Target, a bacterial BFN domain-containing protein: MIAMDVLGVQSVLPSDTPVVLLRESNGERMLPIFIGLREAKAIGLAMAGQDPPRPMTHDLLATLLETFSVAVEQVVVTDLRDRTFFAEVTLRGPVGIEVVSARPSDAIALAVRTGAPVLVAEEVVDEAGFVPPPSDESADPSDTPAAEAQVEEFRAFLDSVDPDDFEA

Starting binder, an 80-residue minibinder: PEEILDLLEKLYKYVEKAPVSVLRGILYPMRLIYKVMKKEGLDVNQRVRNRFAAVVDLIFKRRGLNEFQKAAFLAYFMNQ

Folding the sequences together gives this model.
Amino acid sequence: MIAMDVLGVQSVLPSDTPVVLLRESNGERMLPIFIGLREAKAIGLAMAGQDPPRPMTHDLLATLLETFSVAVEQVVVTDLRDRTFFAEVTLRGPVGIEVVSARPSDAIALAVRTGAPVLVAEEVVDEAGFVPPPSDESADPSDTPAAEAQVEEFRAFLDSVDPDDFEA
Amino acid sequence: PEEILDLLEKLYKYVEKAPVSVLRGILYPMRLIYKVMKKEGLDVNQRVRNRFAAVVDLIFKRRGLNEFQKAAFLAYFMNQ
Repeated sequence: MIAMDVLGVQSVLPSDTPVVLLRESNGERMLPIFIGLREAKAIGLAMAGQDPPRPMTHDLLATLLETFSVAVEQVVVTDLRDRTFFAEVTLRGPVGIEVVSARPSDAIALAVRTGAPVLVAEEVVDEAGFVPPPSDESADPSDTPAAEAQVEEFRAFLDSVDPDDFEA
Repeated sequence: PEEILDLLEKLYKYVEKAPVSVLRGILYPMRLIYKVMKKEGLDVNQRVRNRFAAVVDLIFKRRGLNEFQKAAFLAYFMNQ
């Protein structure tokens, strides 16, 4: 099991497909999990600490668990099969420990609300994890004129090659 | 917007034919292009978004990388 940090929810191009993005706590690999729009909003609100005008489903779930003195011990993304991620929530209550199957989106929404650790099976991170290219710290991302100059250098490079000249 | 669309079209044709060995290096220019798109407000233009996404999709497909690895790139690297 690999400990992962929840970085947040993002919309990915071109169709604004919602994704929750995880990163290894002690490594570089990123793990995206495709989720529904409502689930993305639930996670995003919880991470921002926003209290909506009426309780969200995951807020109610966390309140019910607390009311019965049940702690969320951990959340585990256990498997990736047929492009679908599977998760479990470990609950600790007065009578012991129980493990409940859940959608990863619901499990992560609960983990963010309760502060429970999020773990991912090694084989899942091995299959779907990605080490992003390093950021160029010398070319500060906020420095748009430098970025524009580098894009123009790249345009000149593309103008200097003819893709039809590549041979098999 | 036409300048960015033209650049992305040229890049698509390059990626389509270039040796796979050079495609790893293209991801850094893609990040720079996206930053310029955001600065100019073109990151919400659907034509630009579709063409940008098509280039990324082709790079990852030609490198033999899966949809999750592409989504991680798009979610993290492009939104930094």

The site has two main parts. One is a set of target strands bearing Gln10, Leu21, Pro32 and Phe34, bordered by loops carrying Leu13 and Phe130; the binder's third and fourth helices lie here. The other is a largely helical stretch of the target from Thr144 to Glu167, which meets the binder's first and second helices.

All the structures and binding outcomes here are computational estimates, and none has been measured. Each mutant is made from, and compared with, the template: the best design so far, initially the starting binder.

What happens if we change Arg49 to Tyr, in the binder's third helix?

Prediction: Predicted binding is much weaker. Arg49 lies against the target's Leu13, hydrogen-bonds to the backbone of Pro14 and forms a salt bridge with Asp16. The mutant has no reliable bound arrangement to inspect, but a rigid, neutral ring probably cannot stand in for arginine's reach and positive charge.

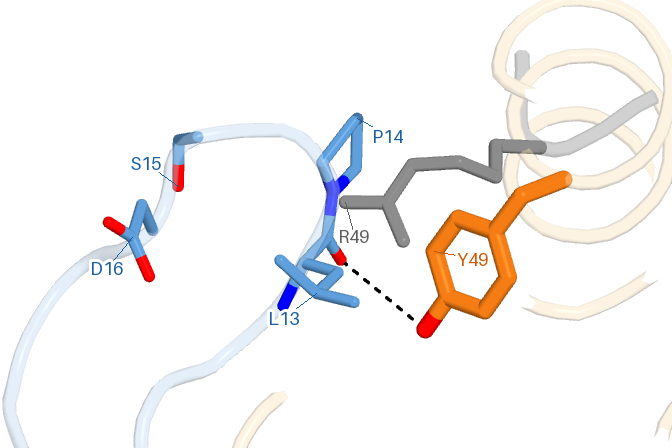
Arg49 to Tyr beside target Leu13, Pro14 and Asp16, with the old side chain gray, the new one orange and target residues blue. These views use one predicted model apiece and draw its polar contacts as dashes; the discussion ignores those that don't recur across predictions.

How does the binder take Ala75 to Gln, in its fourth helix?

Prediction: This replacement is predicted to be very harmful. The alanine methyl group rests against the target's Gln10 and Leu21, and with glutamine the binder cannot be placed with confidence. The likely problem is too little room for a long side chain.

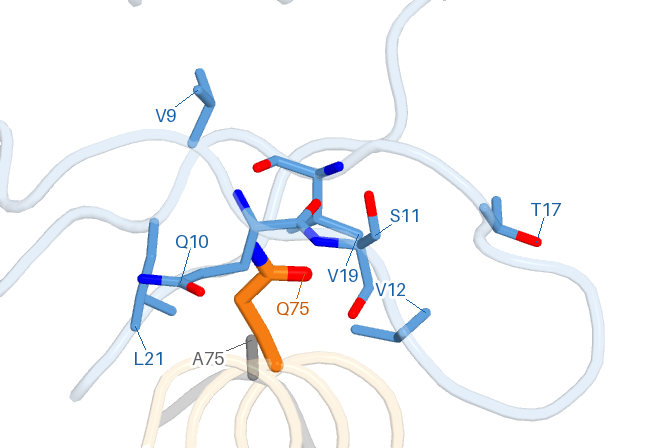
Ala75 to Gln, overlaid on the template's pose, near target Gln10, Val12, Val19 and Leu21.

And what of a hydrophobic side chain there, Ala75 to Leu?

Prediction: Predicted binding is again far weaker, and no dependable complex emerges. Leucine should suit the target's Leu21 chemically, so its failure alongside glutamine points to size more than polarity.

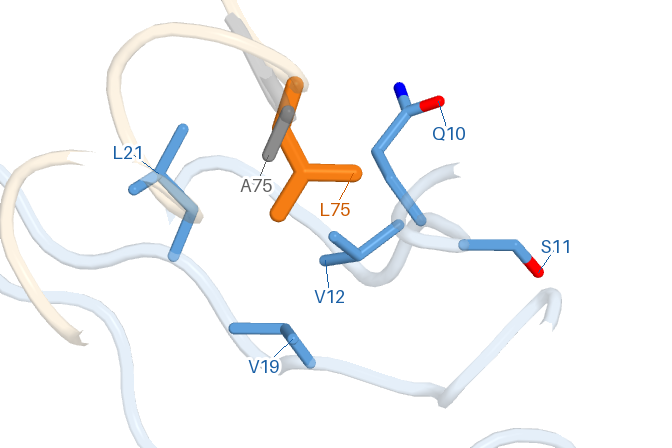
Ala75 to Leu among target Gln10, Val12, Val19 and Leu21.

What follows from Asn66 to Ser, in the loop before the binder's fourth helix?

Prediction: The change is predicted to be harmful. Asn66 hydrogen-bonds to the backbone of the target's Glu127, whereas serine keeps no lasting contact, probably because it is shorter. Next door, the binder's Glu67 also loses its close packing against target Arg83.

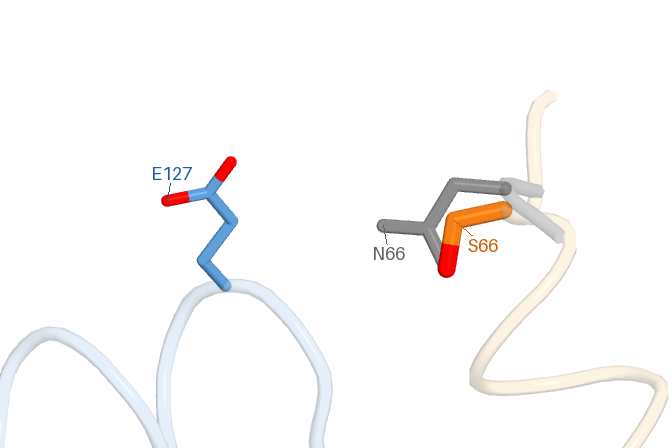
Asn66 to Ser beside target Glu127.

Suppose we change Glu40 to Tyr, in the binder's second helix. Which way does predicted binding move?

Prediction: Predicted binding is weaker. Locally the exchange looks attractive: Glu40 sits near the like charge of the target's Glu148, while tyrosine rests against that residue and hydrogen-bonds to it. Salt bridges also appear from binder Asp6 to target Arg155 and from binder Lys39 to target Glu148. However, binder Gln46 loses its hydrogen bond to the target's Pro14 backbone, and binder Phe73 leaves target Pro133. Those losses may matter more, but the contacts do not clearly explain the result.

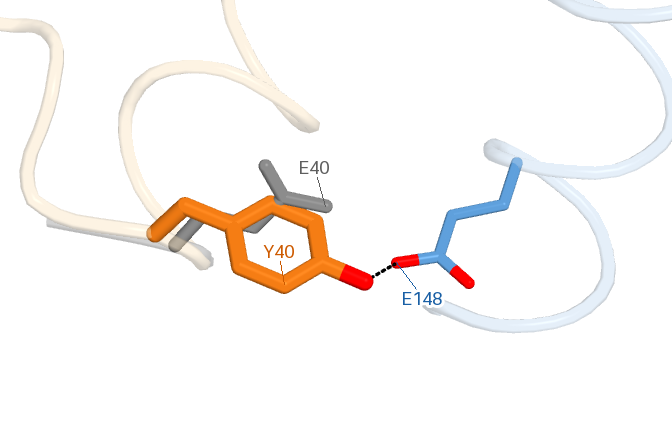
Glu40 to Tyr beside target Glu148.

What about Arg31 to Trp, in the same helix?

Prediction: This is predicted to be harmless, with binding about unchanged. Arg31 only grazes the target's Ser135, Asp136 and Pro141, and tryptophan finds no consistent partner. Elsewhere, binder Lys39 pairs with target Glu148 and binder Met78 meets target Val12 and Leu13, without evident benefit. The template keeps its arginine.

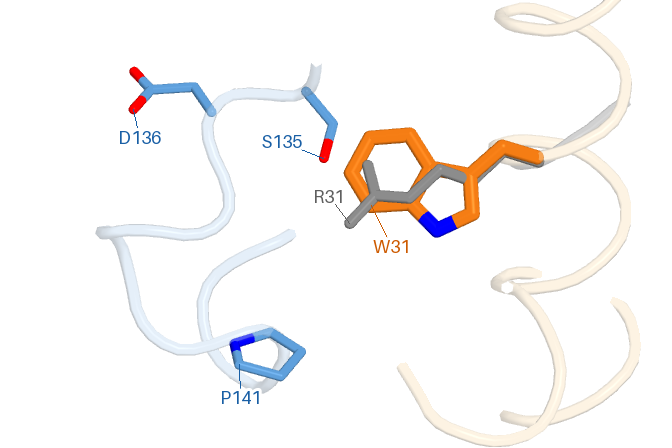
Arg31 to Trp near target Ser135, Asp136 and Pro141.

What if Arg49 to Tyr is combined with Phe68 to Leu, a replacement in the binder's fourth helix?

Prediction: The pair is predicted to be very harmful, leaving no trustworthy bound structure. In the template, Phe68 nestles among the target's Phe34, Leu80, Arg83, Phe85 and Ala128, a pocket that leucine might fill less well. Since Arg49 to Tyr causes a large loss alone, we cannot tell what the leucine contributes.

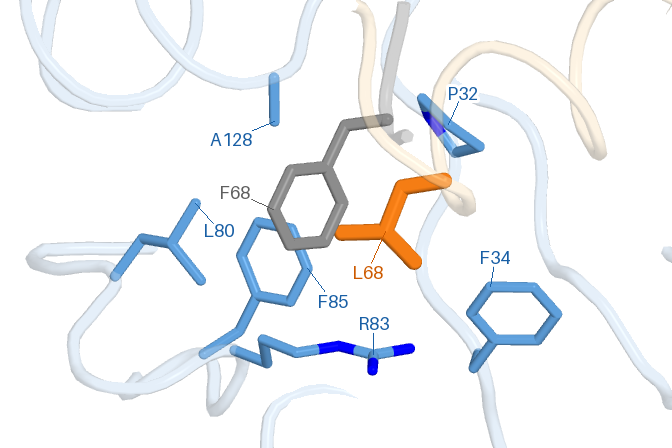
Phe68 to Leu among target Phe34, Leu80, Arg83, Phe85 and Ala128.

How does Ala71 to Gly, also in the fourth helix, turn out?

Prediction: Predicted binding becomes much weaker, and the binder's placement is uncertain. Ala71 fits against the target's Pro32 and Phe34. Glycine removes the methyl group that makes this contact and also tends to destabilize helices; either effect could be responsible.

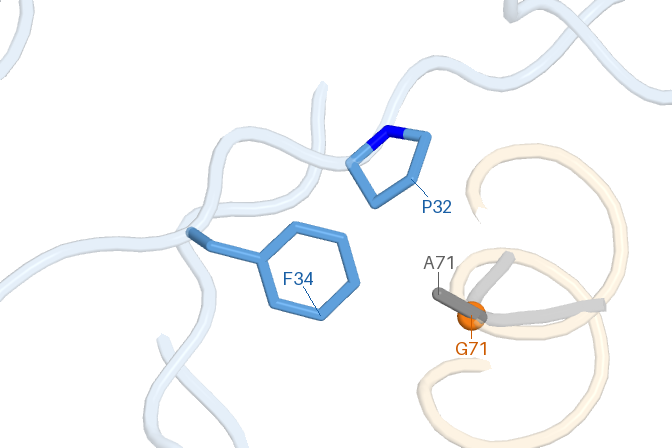
Ala71 to Gly beside target Pro32 and Phe34.

What should we expect from Phe60 to Leu, in the binder's third helix?

Prediction: Much weaker binding is predicted. Phe60 meets another aromatic residue, the target's Phe130, and the mutant yields no convincing complex. Leucine is still hydrophobic, so the reach or flat face of phenylalanine seems to count here.

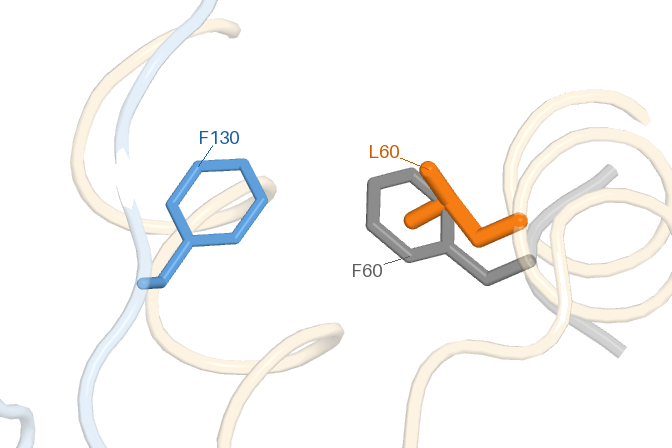
Phe60 to Leu beside target Phe130.

Where does Lys13 to Tyr, in the binder's first helix, leave us?

Prediction: Predicted binding stays about the same. Lysine only brushes the target's Pro163, while tyrosine lies against it and hydrogen-bonds to target Asp164. Binder Lys39 gains a salt bridge to target Glu148, but binder Lys17 loses touch with target Phe166, so the gains and loss may offset each other. The starting binder remains the template.

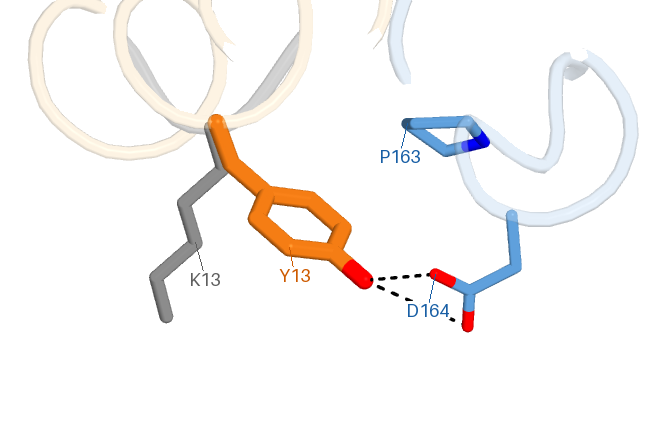
Lys13 to Tyr beside target Pro163 and Asp164.

What does Asn79 to Met do, near the end of the binder's fourth helix?

Prediction: Predicted binding is much stronger, and this mutant becomes the template. Asparagine touches and hydrogen-bonds to the target's Gln10. Methionine gives up that bond but stretches across the target's Gly8, Val9, Gln10 and Leu21, while the neighboring binder Met78 settles against target Gln10, Val12 and Leu13. A flexible nonpolar chain plausibly buries this strand surface better than a short amide. The gain comes despite lost contacts between binder Ile33 and target Phe154, and between binder Ala72 and target Phe130.

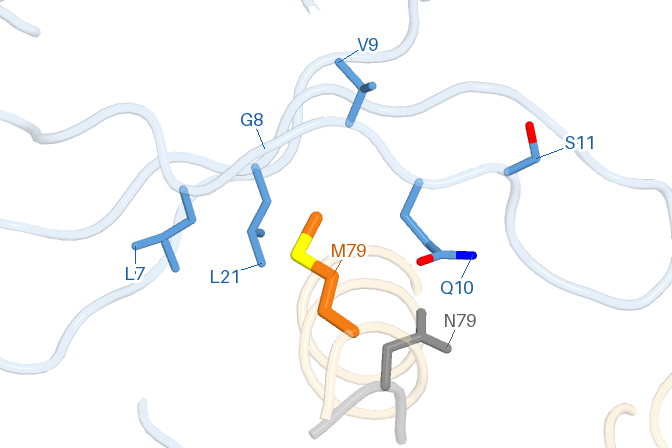
Asn79 to Met near target Gly8, Val9, Gln10 and Leu21.

With Met79 in place, what comes of Arg31 to Met in the binder's second helix?

Prediction: The replacement is predicted to be helpful, and it joins Met79 in the template. Before the change, Arg31 forms a salt bridge with the target's Asp140; methionine instead leans on target Pro133. Binder Tyr76 gains a hydrogen bond to target Ser135 while leaving Leu21, and binder Met79 shifts from target Gln10 to Leu7. Hydrophobic contact with proline may be worth more than the salt bridge. Tryptophan finds no such contact on the earlier template, so methionine's flexibility may matter, though the backgrounds differ.

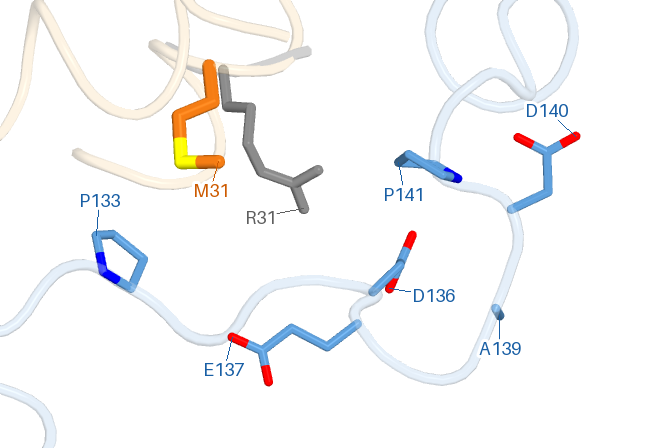
Arg31 to Met near target Pro133, Asp136 and Asp140.

How does Phe77 to Met fare, in the binder's fourth helix?

Prediction: It is predicted to be very harmful. Phe77 has no persistent target partner in the template, and the mutant cannot be reliably positioned, so the contacts do not explain the loss. The ring might support the binder's own fold.

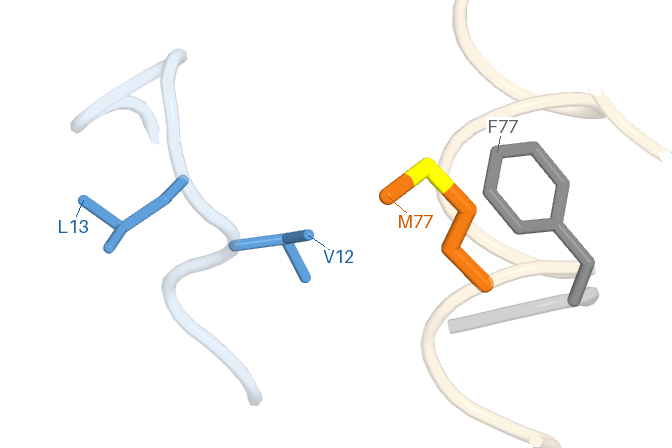
Phe77 to Met, shown with target Val12 and Leu13.

One turn back along that helix, what is the effect of Phe73 to Val?

Prediction: Far weaker binding is predicted, with no well-defined complex. Phe73 spans the target's Phe130 and Pro133. Valine is probably too short to cover that loop surface, and its branching close to the backbone is less favorable in a helix.

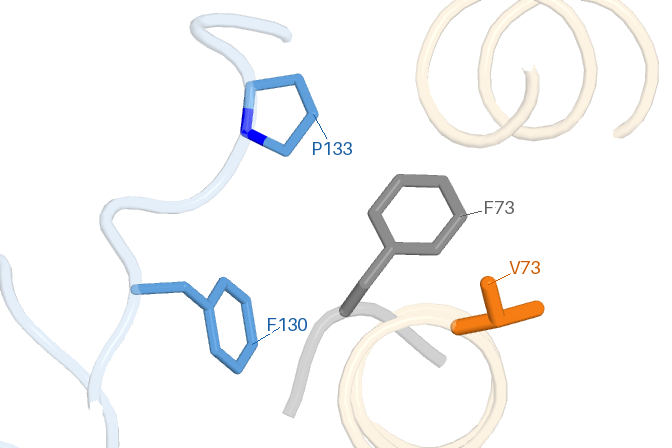
Phe73 to Val beside target Phe130 and Pro133.

What if we pair Phe60 to Leu in the binder's third helix with Met78 to Lys in its fourth?

Prediction: Together they are predicted to be very harmful. Leu60 loses the contact that phenylalanine makes with the target's Phe130. Lys78 keeps methionine's contacts with target Gln10 and Leu13 and gives up Val12, while adding a hydrogen bond to Ser11 and a salt bridge to Asp16. Among other shifts, binder Gln46 loses its bond to the target's Pro14 backbone, and binder Leu74 leaves target Leu13. Phe60 to Leu is very damaging by itself in the starting binder, so it could account for the result. The new polar contacts do not rescue the pair, but lysine's own effect is unknown.

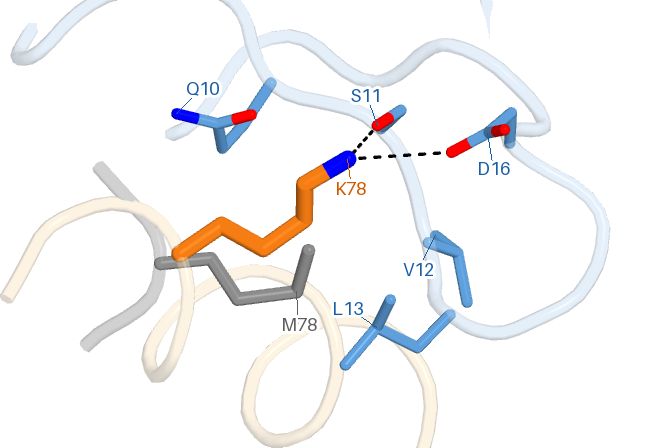
Met78 to Lys near target Gln10, Ser11, Val12, Leu13 and Asp16.

What do we get from Tyr14 to Ile in the binder's first helix, together with Ala75 to Gly in its fourth?

Prediction: Predicted binding is much weaker, and the bound arrangement is unclear. Tyr14 sits among the target's Phe157, Leu158, Val161 and Phe166, a broad hydrophobic patch that isoleucine may cover poorly. Glycine removes the methyl group facing target Gln10 and Leu21 and may loosen the helix. Neither replacement is tested alone, so either or both could be responsible.

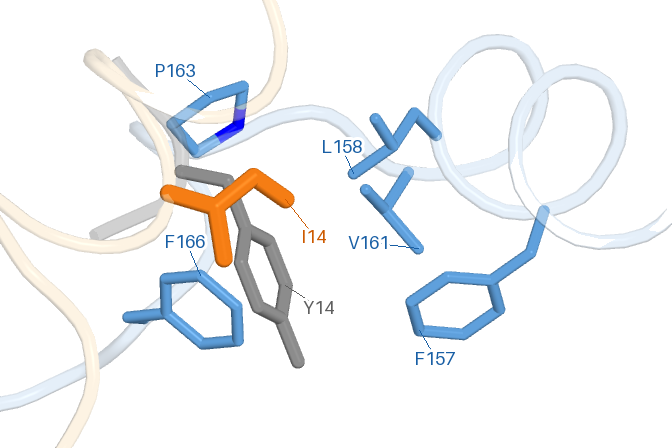
Tyr14 to Ile, overlaid on the template's pose, near target Phe157, Leu158, Val161 and Phe166.

How about Leu11 to Thr in the binder's first helix, along with Ile26 to Val in its second?

Prediction: The pair is predicted to be helpful, and both replacements enter the template. Leu11 touches the target's Phe154 and Leu158, whereas threonine keeps only Phe154. Ile26 also rests on target Phe154, which valine hardly reaches. Binder Glu3 loses a backbone hydrogen bond to target Arg155 as well, so the nearby contacts do not explain the gain. Elsewhere, binder Arg24 gains hydrogen bonds to the backbone of target Val131 and Pro132, and binder Leu27 meets target Phe130. The smaller side chains may let the second helix settle against that loop, but we cannot credit either replacement separately.

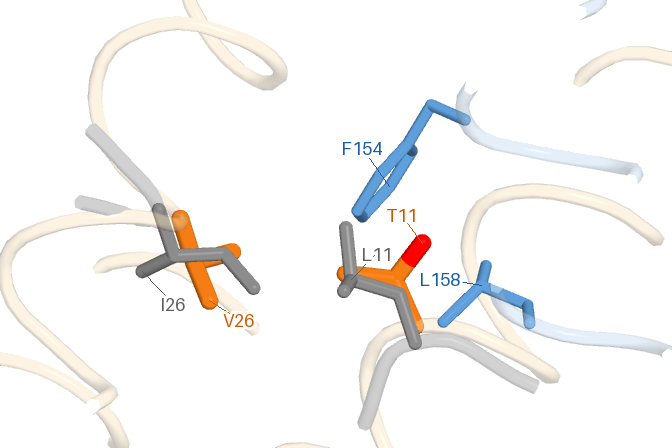
Leu11 to Thr and Ile26 to Val near target Phe154 and Leu158.

The best design overall carries Asn79 to Met, Arg31 to Met, Leu11 to Thr and Ile26 to Val. Its predicted binding is much stronger than the starting binder's, and its interface is modelled with confidence.

Final binder: PEEILDLLEKTYKYVEKAPVSVLRGVLYPMMLIYKVMKKEGLDVNQRVRNRFAAVVDLIFKRRGLNEFQKAAFLAYFMMQ

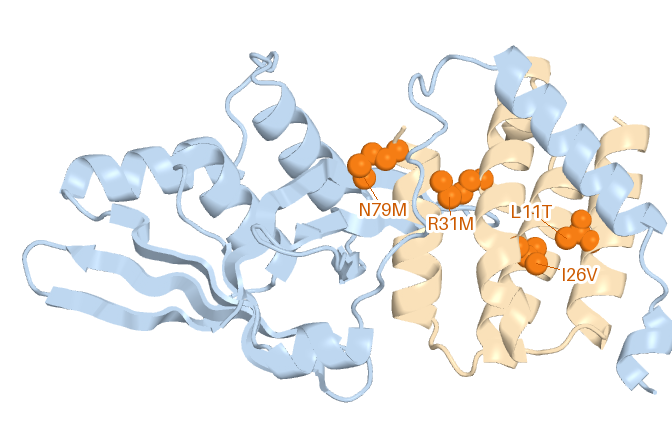
The final complex, with the target pale blue, the binder pale orange and the side chains that differ from the start as orange spheres.

So what does this target want from a binder? The predictions favor a closely fitted, largely nonpolar fourth helix across the target's strands: small alanines at binder positions 71 and 75, and a flexible methionine at 79, which brings the largest gain. They favor phenylalanines at binder positions 60 and 73 against target Phe130, and methionine at binder position 31 against target Pro133. Binder Phe68 and Tyr14 occupy broad hydrophobic sites and seem worth keeping, though neither is changed alone. The favored polar anchors are binder Arg49, reaching target Asp16 and the Pro14 backbone, and binder Asn66, reaching the target's Glu127 backbone. Near target Phe154, the binder's smaller Thr11 and Val26 are favored as a pair.

The predictions argue against bulk at binder position 75, glycine at 71, tyrosine at 40 or 49, serine at 66, and trading the rings at 60, 73 or 77 for smaller nonaromatic chains. They also caution against judging a replacement by its own contacts: a new hydrogen bond can accompany weaker predicted binding, and a residue with no lasting target contact can still matter.